# A minibinder for a Thermoleptolyngbya oregonensis calcium-binding protein

## The starting design

The starting design is a helical minibinder of 84 residues, aimed at a calcium-binding protein from Thermoleptolyngbya oregonensis. All structures and effects on binding here are a prediction model's estimates, and none has been measured.

Target sequence: MVGGPGDDVLRGGPGRDTFHLNAPGQGIDQINDFTPGVDRLRIAASDFENFQSAGPLQANRFAVGVAARTPLHRIIYNPLNGDLLYDANGSGDGVGAVQIAILPRNLSLSHSDILVM

Starting binder: DNEEEEEEYAEHYMKLEAAFERRLRRRGLFSPMLLAITYEILAALFKKYIKEGYSPKEAAEKVEEYADEILEIAREILEELERQ

Predicted structure:
């Protein structure tokens, strides 16, 4: 599923869906029906700085919480409000973190739900 | 040298997070929201001890000494947020 540039609302429908996320600064898509363990988020490594090579997102690059908490964190899911953020710097003071999507709140989202390509 | 310091910081900090996640699961209290609140408290205290001169290992040990208090505070914060 690709929403294109700008802010889009996306729905996956039944079955296993993959949602391709915009580059930082290229709009914030809202994904209303994401099922962890079934659906996948997809990001392009070339769109992000200080990132990993292709493959499932590495566990040390993913943080559940309000902000990055280690220098290795890059993708942050905030279950309190549904924000999905990208932080090129890791455990800074939150300056420079960019919202790249909004998901439902309180998901049991894990690094294995995110595919880097 | 700086990369080694960042890896040591992350290693011990992430072990601390894992320990608290296990504590929440054992108590039947796990939720993604409660986890997020708990991690905010852990990060703030860990950074405080690092600034006071403790190593990452020592900082994690210091934070874990307050485990019961931290979990109670996190639960109270979540309950207050859910009332709003």
């Amino acid at each position: 599923m690709v929403g294109g540039p700008g802010d889009d609302v996306l729905r996956g429908g039944p079955g296993r869906d993959t949602f391709h996320l915009n580059a930082p600064g290229q709009g914030i898509d809202q994904i209303n029906d994401f099922t962890p363990g079934v659906d996948r988020l997809r990001i392009a490594a070339s769109d992000f700085e200080n990132f990993q090579s292709a493959g499932p997102l590495q566990a040390n690059r993913f943080a559940v919480g309000v902000a990055a908490r280690t220098p290795l964190h890059r993708i942050i899911y905030n279950p309190l409000n549904g924000d999905l953020l990208y932080d090129a710097n890791g455990s800074g003071d939150g300056v420079g973190a960019v919202q790249i999507a909004i998901l439902p709140r309180n998901l049991s989202l894990s690094h294995s739900d995110i595919l880097v390509m | 040298d700086n990369e080694e310091e960042e890896e040591e910081y992350a290693e011990h900090y992430m072990k601390l997070e894992a320990a608290f996640e296990r504590r929440l699961r054992r108590r039947g209290l796990f939720s993604p929201m409660l986890l997020a609140i708990t991690y905010e408290i852990l990060a703030a205290l860990f950074k405080k001890y690092i600034k006071e001169g403790y190593s990452p290992k020592e900082a994690a040990e210091k934070v874990e000494e307050y485990a019961d208090e931290i979990l109670e505070i996190a639960r109270e914060i979540l309950e207050e947020l859910e009332r709003q």

Two binder helices lie against a site made mostly of loops. On helix 1, E6, Y9, A10, Y13 and M14 cover the target's stretch from R69 to L72, and E17 forms a salt bridge with target R69. On helix 2, P32, M33, A36 and I37 meet the target's P79, L80 and R105 to L107. Further along that helix, E40 rests on target V66, while Y39 and A43 touch target R69.

Each design is made from, and compared with, the best one so far, called the parent sequence.

## Helix 1 and the patch around target P79

The first design is E6D/Y13S. Binder E6 lies against target P71, while Y13 hydrogen-bonds to target R69 and contacts both R69 and T70. The variant gives a predicted gain in affinity and becomes the parent sequence. D6 keeps the P71 contact, S13 only grazes T70, and binder M14 trades T70 for target A59 and N60. Smaller side chains may let helix 1 settle differently, though neither substitution can be credited alone.

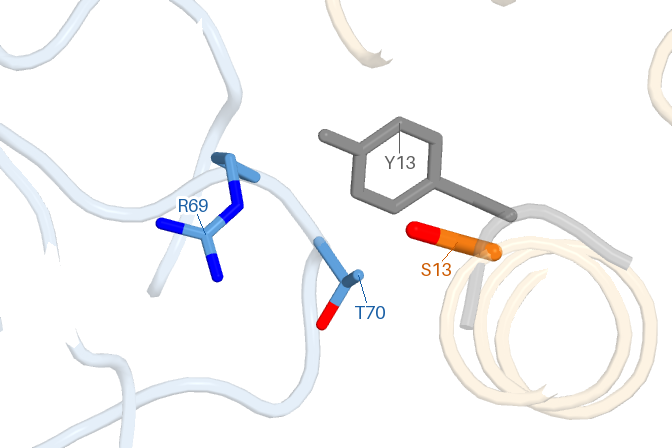
Y13S beside target R69 and T70, with the old side chain in gray, the new one in orange and target residues in blue. Dashes in these pictures mark polar contacts in a single prediction; the text goes by what most predictions agree on, which may be fewer bonds.

A36F puts an aromatic ring in place of the helix 2 methyl group that sits on target P79. In short, binding is likely much worse. F36 reaches target G65, V66, N78 and P79, and binder E40 gains a salt bridge with target R69. However, binder P32 leaves P79, and M33 loses its contact with target R105 and its backbone hydrogen bond to N106. The ring probably props the start of the helix away from the surface.

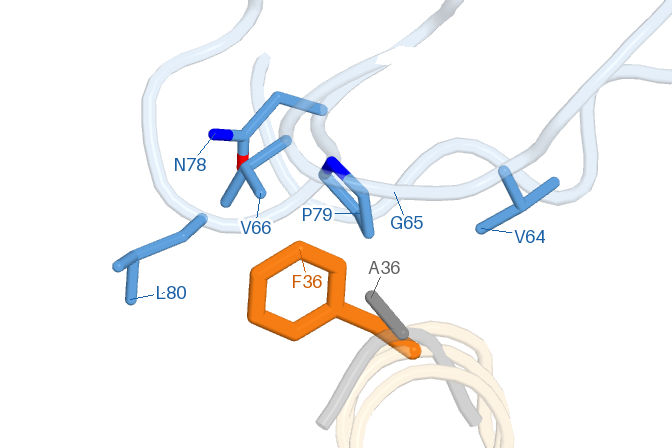
A36F with target V64, G65, V66, N78, P79 and L80.

D6N removes the charge from the binder residue lying on target P71. This variant is predicted to bind about as tightly as the parent sequence, which keeps D6. Asparagine is nearly the same size and makes the same contact, so the charge appears to matter little.

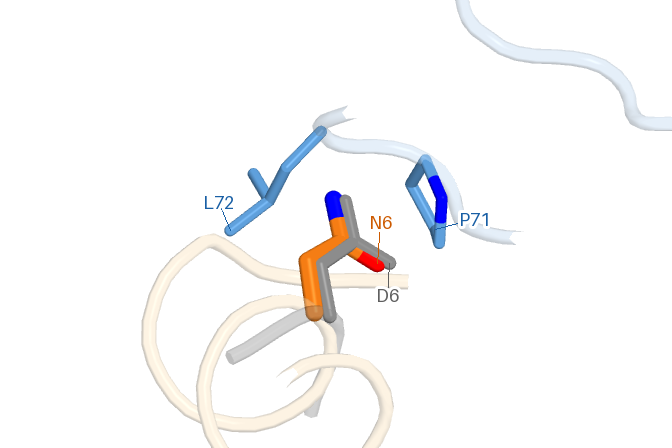
D6N near target P71 and L72.

M33Q/A36F combines two helix 2 substitutions. M33 contacts target P79, L80, R105 and N106, with a backbone hydrogen bond to N106, and A36 sits on P79. Per the model, binding moves sharply downward. Q33 touches L80 and hydrogen-bonds to N106, F36 spreads over target V64 to V66 and N78 to L80, and binder I37 loses L80. Since A36F alone fares similarly, the ring is the likely cause.

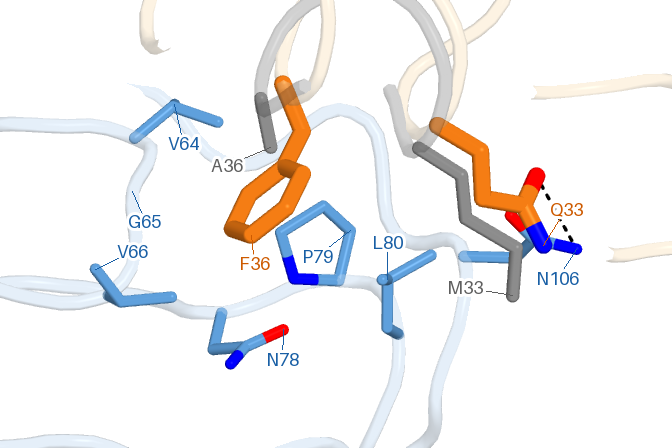
M33Q/A36F with target V64 to V66, N78 to L80 and N106.

M33Q alone places a polar side chain of similar length among target P79, L80, R105 and N106. Predicted binding is flat, and the parent sequence stands. Q33 keeps the backbone hydrogen bond to N106 and adds a hydrogen bond to the P79 backbone, while its R105 contact and binder I37's contact with L80 disappear. These changes may roughly cancel.

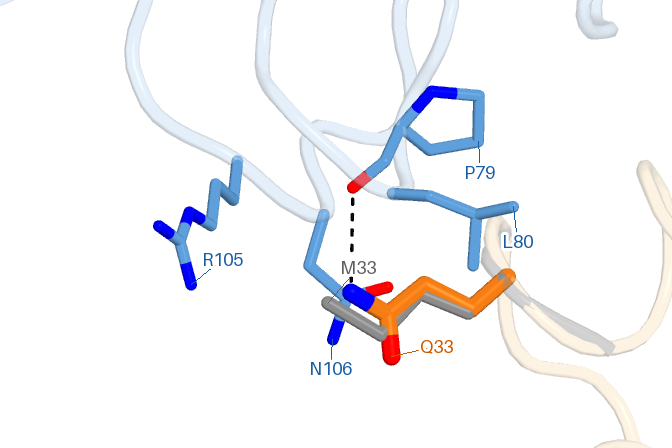
M33Q among target P79, L80, R105 and N106.

## Target R69 and the N106 loop

E17W replaces the helix 1 glutamate that pairs with target R69. The result is a large predicted loss of affinity, and the binder can no longer be placed with confidence. There are thus no reliable new contacts to read, but losing the charge pair, adding a bulky ring, or both could be responsible.

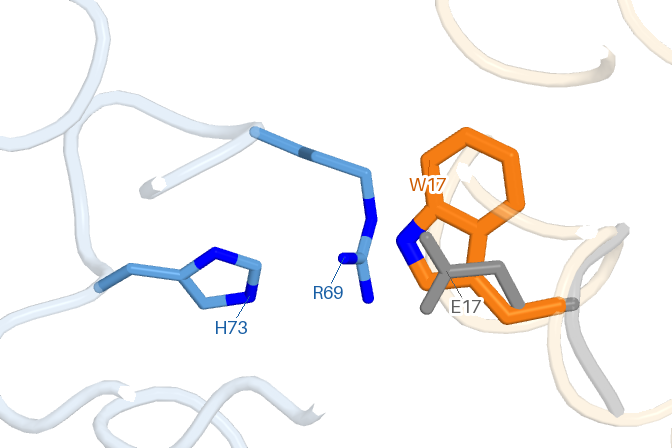
E17W near target R69 and H73.

P32D changes the proline at the start of helix 2, which nestles against target P79, N106, L107 and S108. Much weaker binding is expected, and again the model finds no convincing arrangement of the complex. Proline offers a compact, rigid, nonpolar surface, whereas aspartate would probably have to shed water from its charge to occupy the same spot.

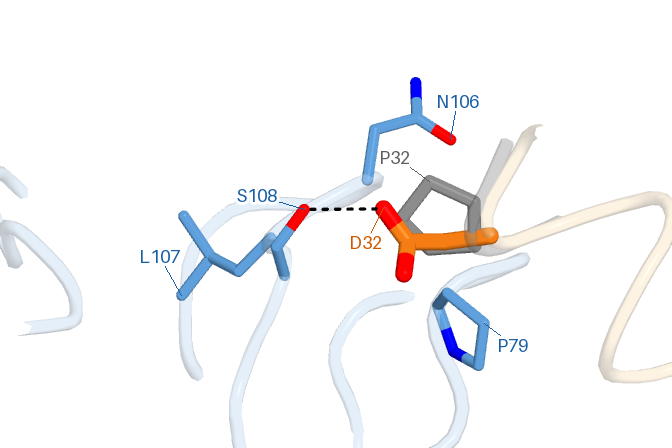
P32D with target P79, N106, L107 and S108.

S31T adds a methyl group to a binder loop residue that only brushes target N106. The variant should bind about as well as the parent sequence, by prediction, and is not kept. T31 makes the same glancing contact, suggesting that the methyl finds little to pack against.

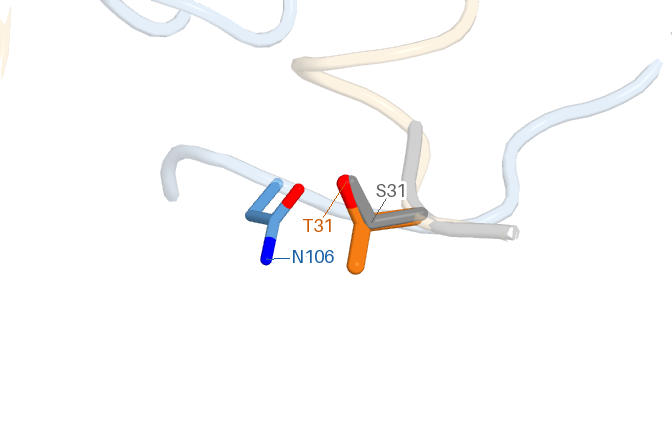
S31T beside target N106.

## Target P71 and the interface margins

D6Q lengthens and neutralizes the binder side chain on target P71. Modelled binding moves downward, so D6 stays. Q6 still touches P71, and the contacts do not explain the drop. Given that asparagine is tolerated, the extra length is a likelier cause than the missing charge.

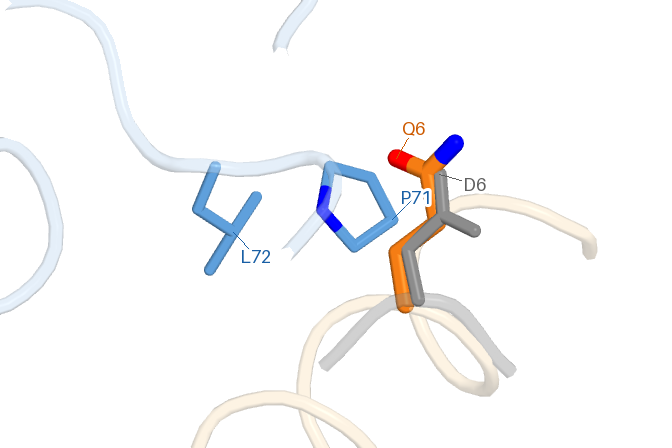
D6Q near target P71 and L72.

K47L alters a helix 2 lysine that has no consistent contact with the target. Computed binding holds level, and the substitution is left out. Leucine does not engage the target either, so its hydrophobic surface presumably goes unused at the interface.

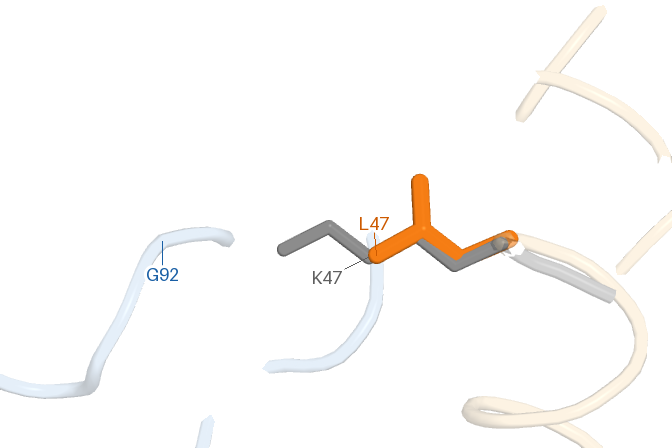
K47L with target G92.

A10E/L81R introduces two charges. Binder A10 is tucked against target T70 and L72, and binder L81, on helix 3, just grazes target L80. Predicted affinity falls steeply. E10 contacts T70 and P71 but not L72, and R81 packs against L80. Binder D6 loses P71, and M14 loses target A59 and N60. These helix 1 losses suggest that glutamate crowds the alanine's site, although a role for L81R cannot be excluded.

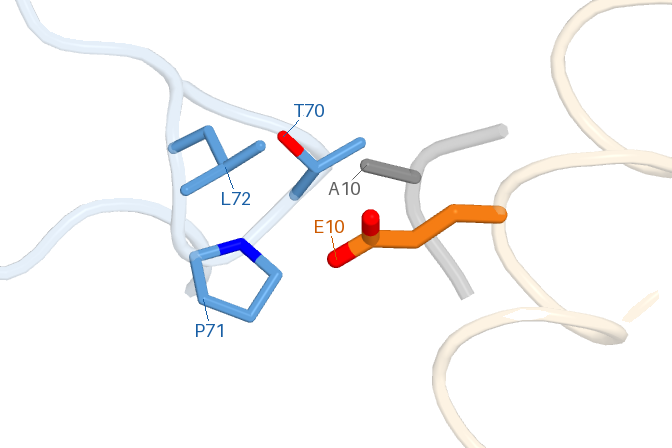
A10E beside target T70, P71 and L72.

## The face of helix 2

P32E/E40R changes the proline against target P79 and N106 to S108, along with a glutamate that rests on target V66 and hydrogen-bonds to its backbone. The likely result is far worse binding. E32 keeps the proline's partners and adds a hydrogen bond to S108, while R40 touches V66 without the backbone bond. Binder M33 loses P79 and its backbone bond to N106, and M14 loses target A59. An acid at position 32 may again be unsuitable, and arginine is a poor stand-in for a hydrogen-bond acceptor, but the two effects cannot be separated.

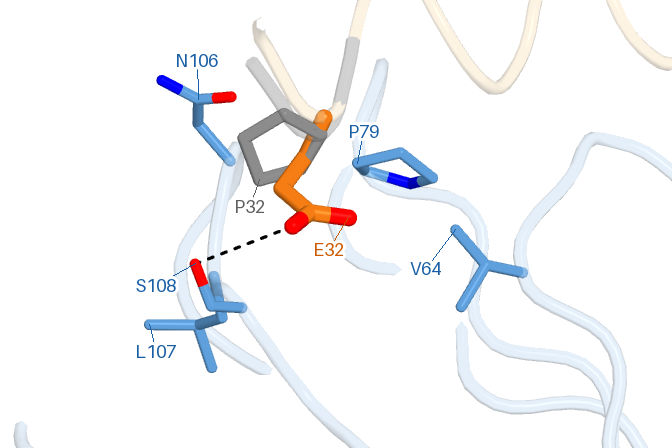
P32E with target V64, P79, N106, L107 and S108.

A43Y enlarges the binder alanine that lies against target R69. This variant is predicted to bind far less tightly than the parent sequence. Y43 still contacts R69, so the contacts alone give no explanation. One possibility is that the ring crowds the arginine, which also pairs with binder E17.

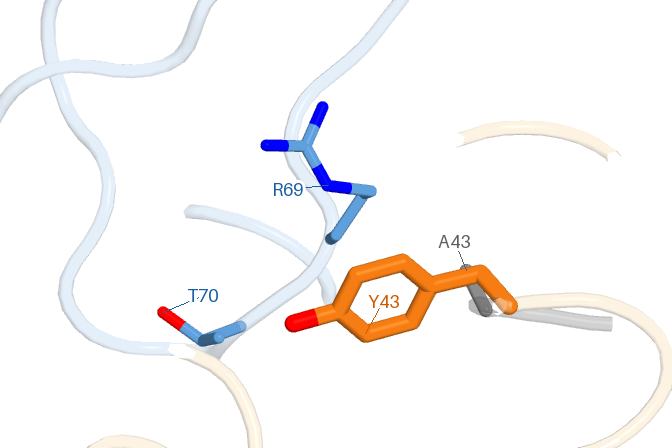
A43Y near target R69 and T70.

S13N/A36D changes the binder serine that skims target T70 and the alanine on target P79. In the model, binding drops sharply and no dependable placement remains. Pressing a carboxylate against P79 is a plausible cause, and phenylalanine also fares poorly at that position, but S13N may contribute.

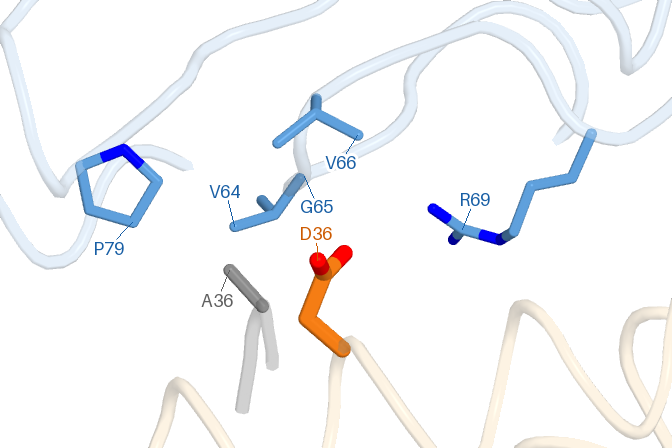
A36D with target V64, G65, V66, R69 and P79.

A43G removes the binder methyl group that touches target R69. Predicted binding goes up, and this design becomes the parent sequence. G43 is scarcely in contact with R69, and binder I37 no longer meets target L80. Glycine usually costs helix stability, but here it may give the arginine room, a reading that also fits the tyrosine result.

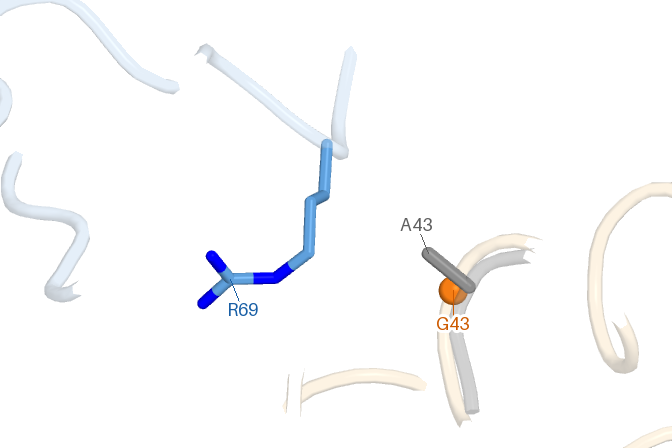
A43G beside target R69.

M33Q is now applied to the G43 parent sequence, where M33 contacts target P79, L80 and N106 and has a backbone hydrogen bond to N106. Predicted affinity is at parity, so M33 stays. Q33 preserves those interactions and again hydrogen-bonds to the P79 backbone. The new bond may only repay the cost of partly burying a polar group.

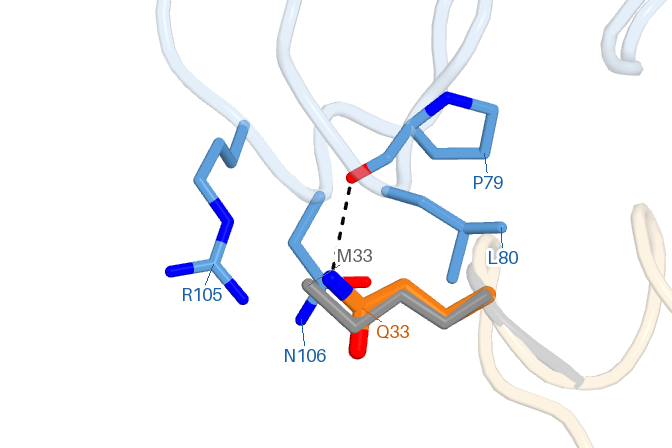
M33Q in the G43 parent sequence, with target P79, L80, R105 and N106.

## The resulting complex

The best design overall carries E6D/Y13S/A43G, each of which shrinks a side chain. Its modelled interface is confident, and it is predicted to bind far better than the starting design.

Final binder: DNEEEDEEYAEHSMKLEAAFERRLRRRGLFSPMLLAITYEILGALFKKYIKEGYSPKEAAEKVEEYADEILEIAREILEELERQ

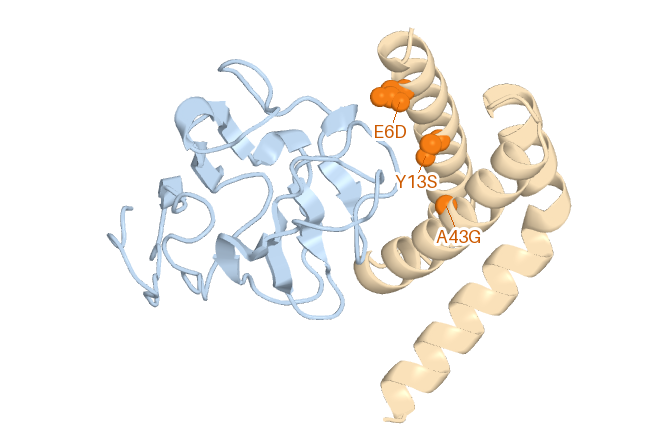
The whole final complex, with the target in pale blue, the binder in pale orange and the side chains that differ from the start as orange spheres.

## What this target wants

On helix 1, the predictions favor glutamate at position 17, paired with target R69, and a short aspartate or asparagine at position 6 on target P71. Small residues at 10 and 13 appear to suit the surface around target T70, though both were only changed alongside other positions. Binder Y9 on target T70 and P71, M14 on A59 and N60, and Y39 on V64 and R69 also carry the modelled interface, but were not varied.

On helix 2, the predictions favor proline at 32 and alanine at 36 against target P79. Position 33 takes methionine or glutamine, with the backbone hydrogen bond to target N106 intact. The best design keeps an acceptor, E40, for the target V66 backbone, and glycine is preferred at 43 beside target R69. Conservative change at 31 and leucine at 47 make little predicted difference.

The substitutions to avoid, by these predictions, are large aromatics at 17, 36 and 43, aspartate at 32 and glutamine at 6. Acids at 10 and 36, glutamate at 32 and arginine at 40 or 81 are suspect on the weaker evidence of paired substitutions. Overall, the predictions favor a close, uncrowded fit over side chains that simply reach more of the target.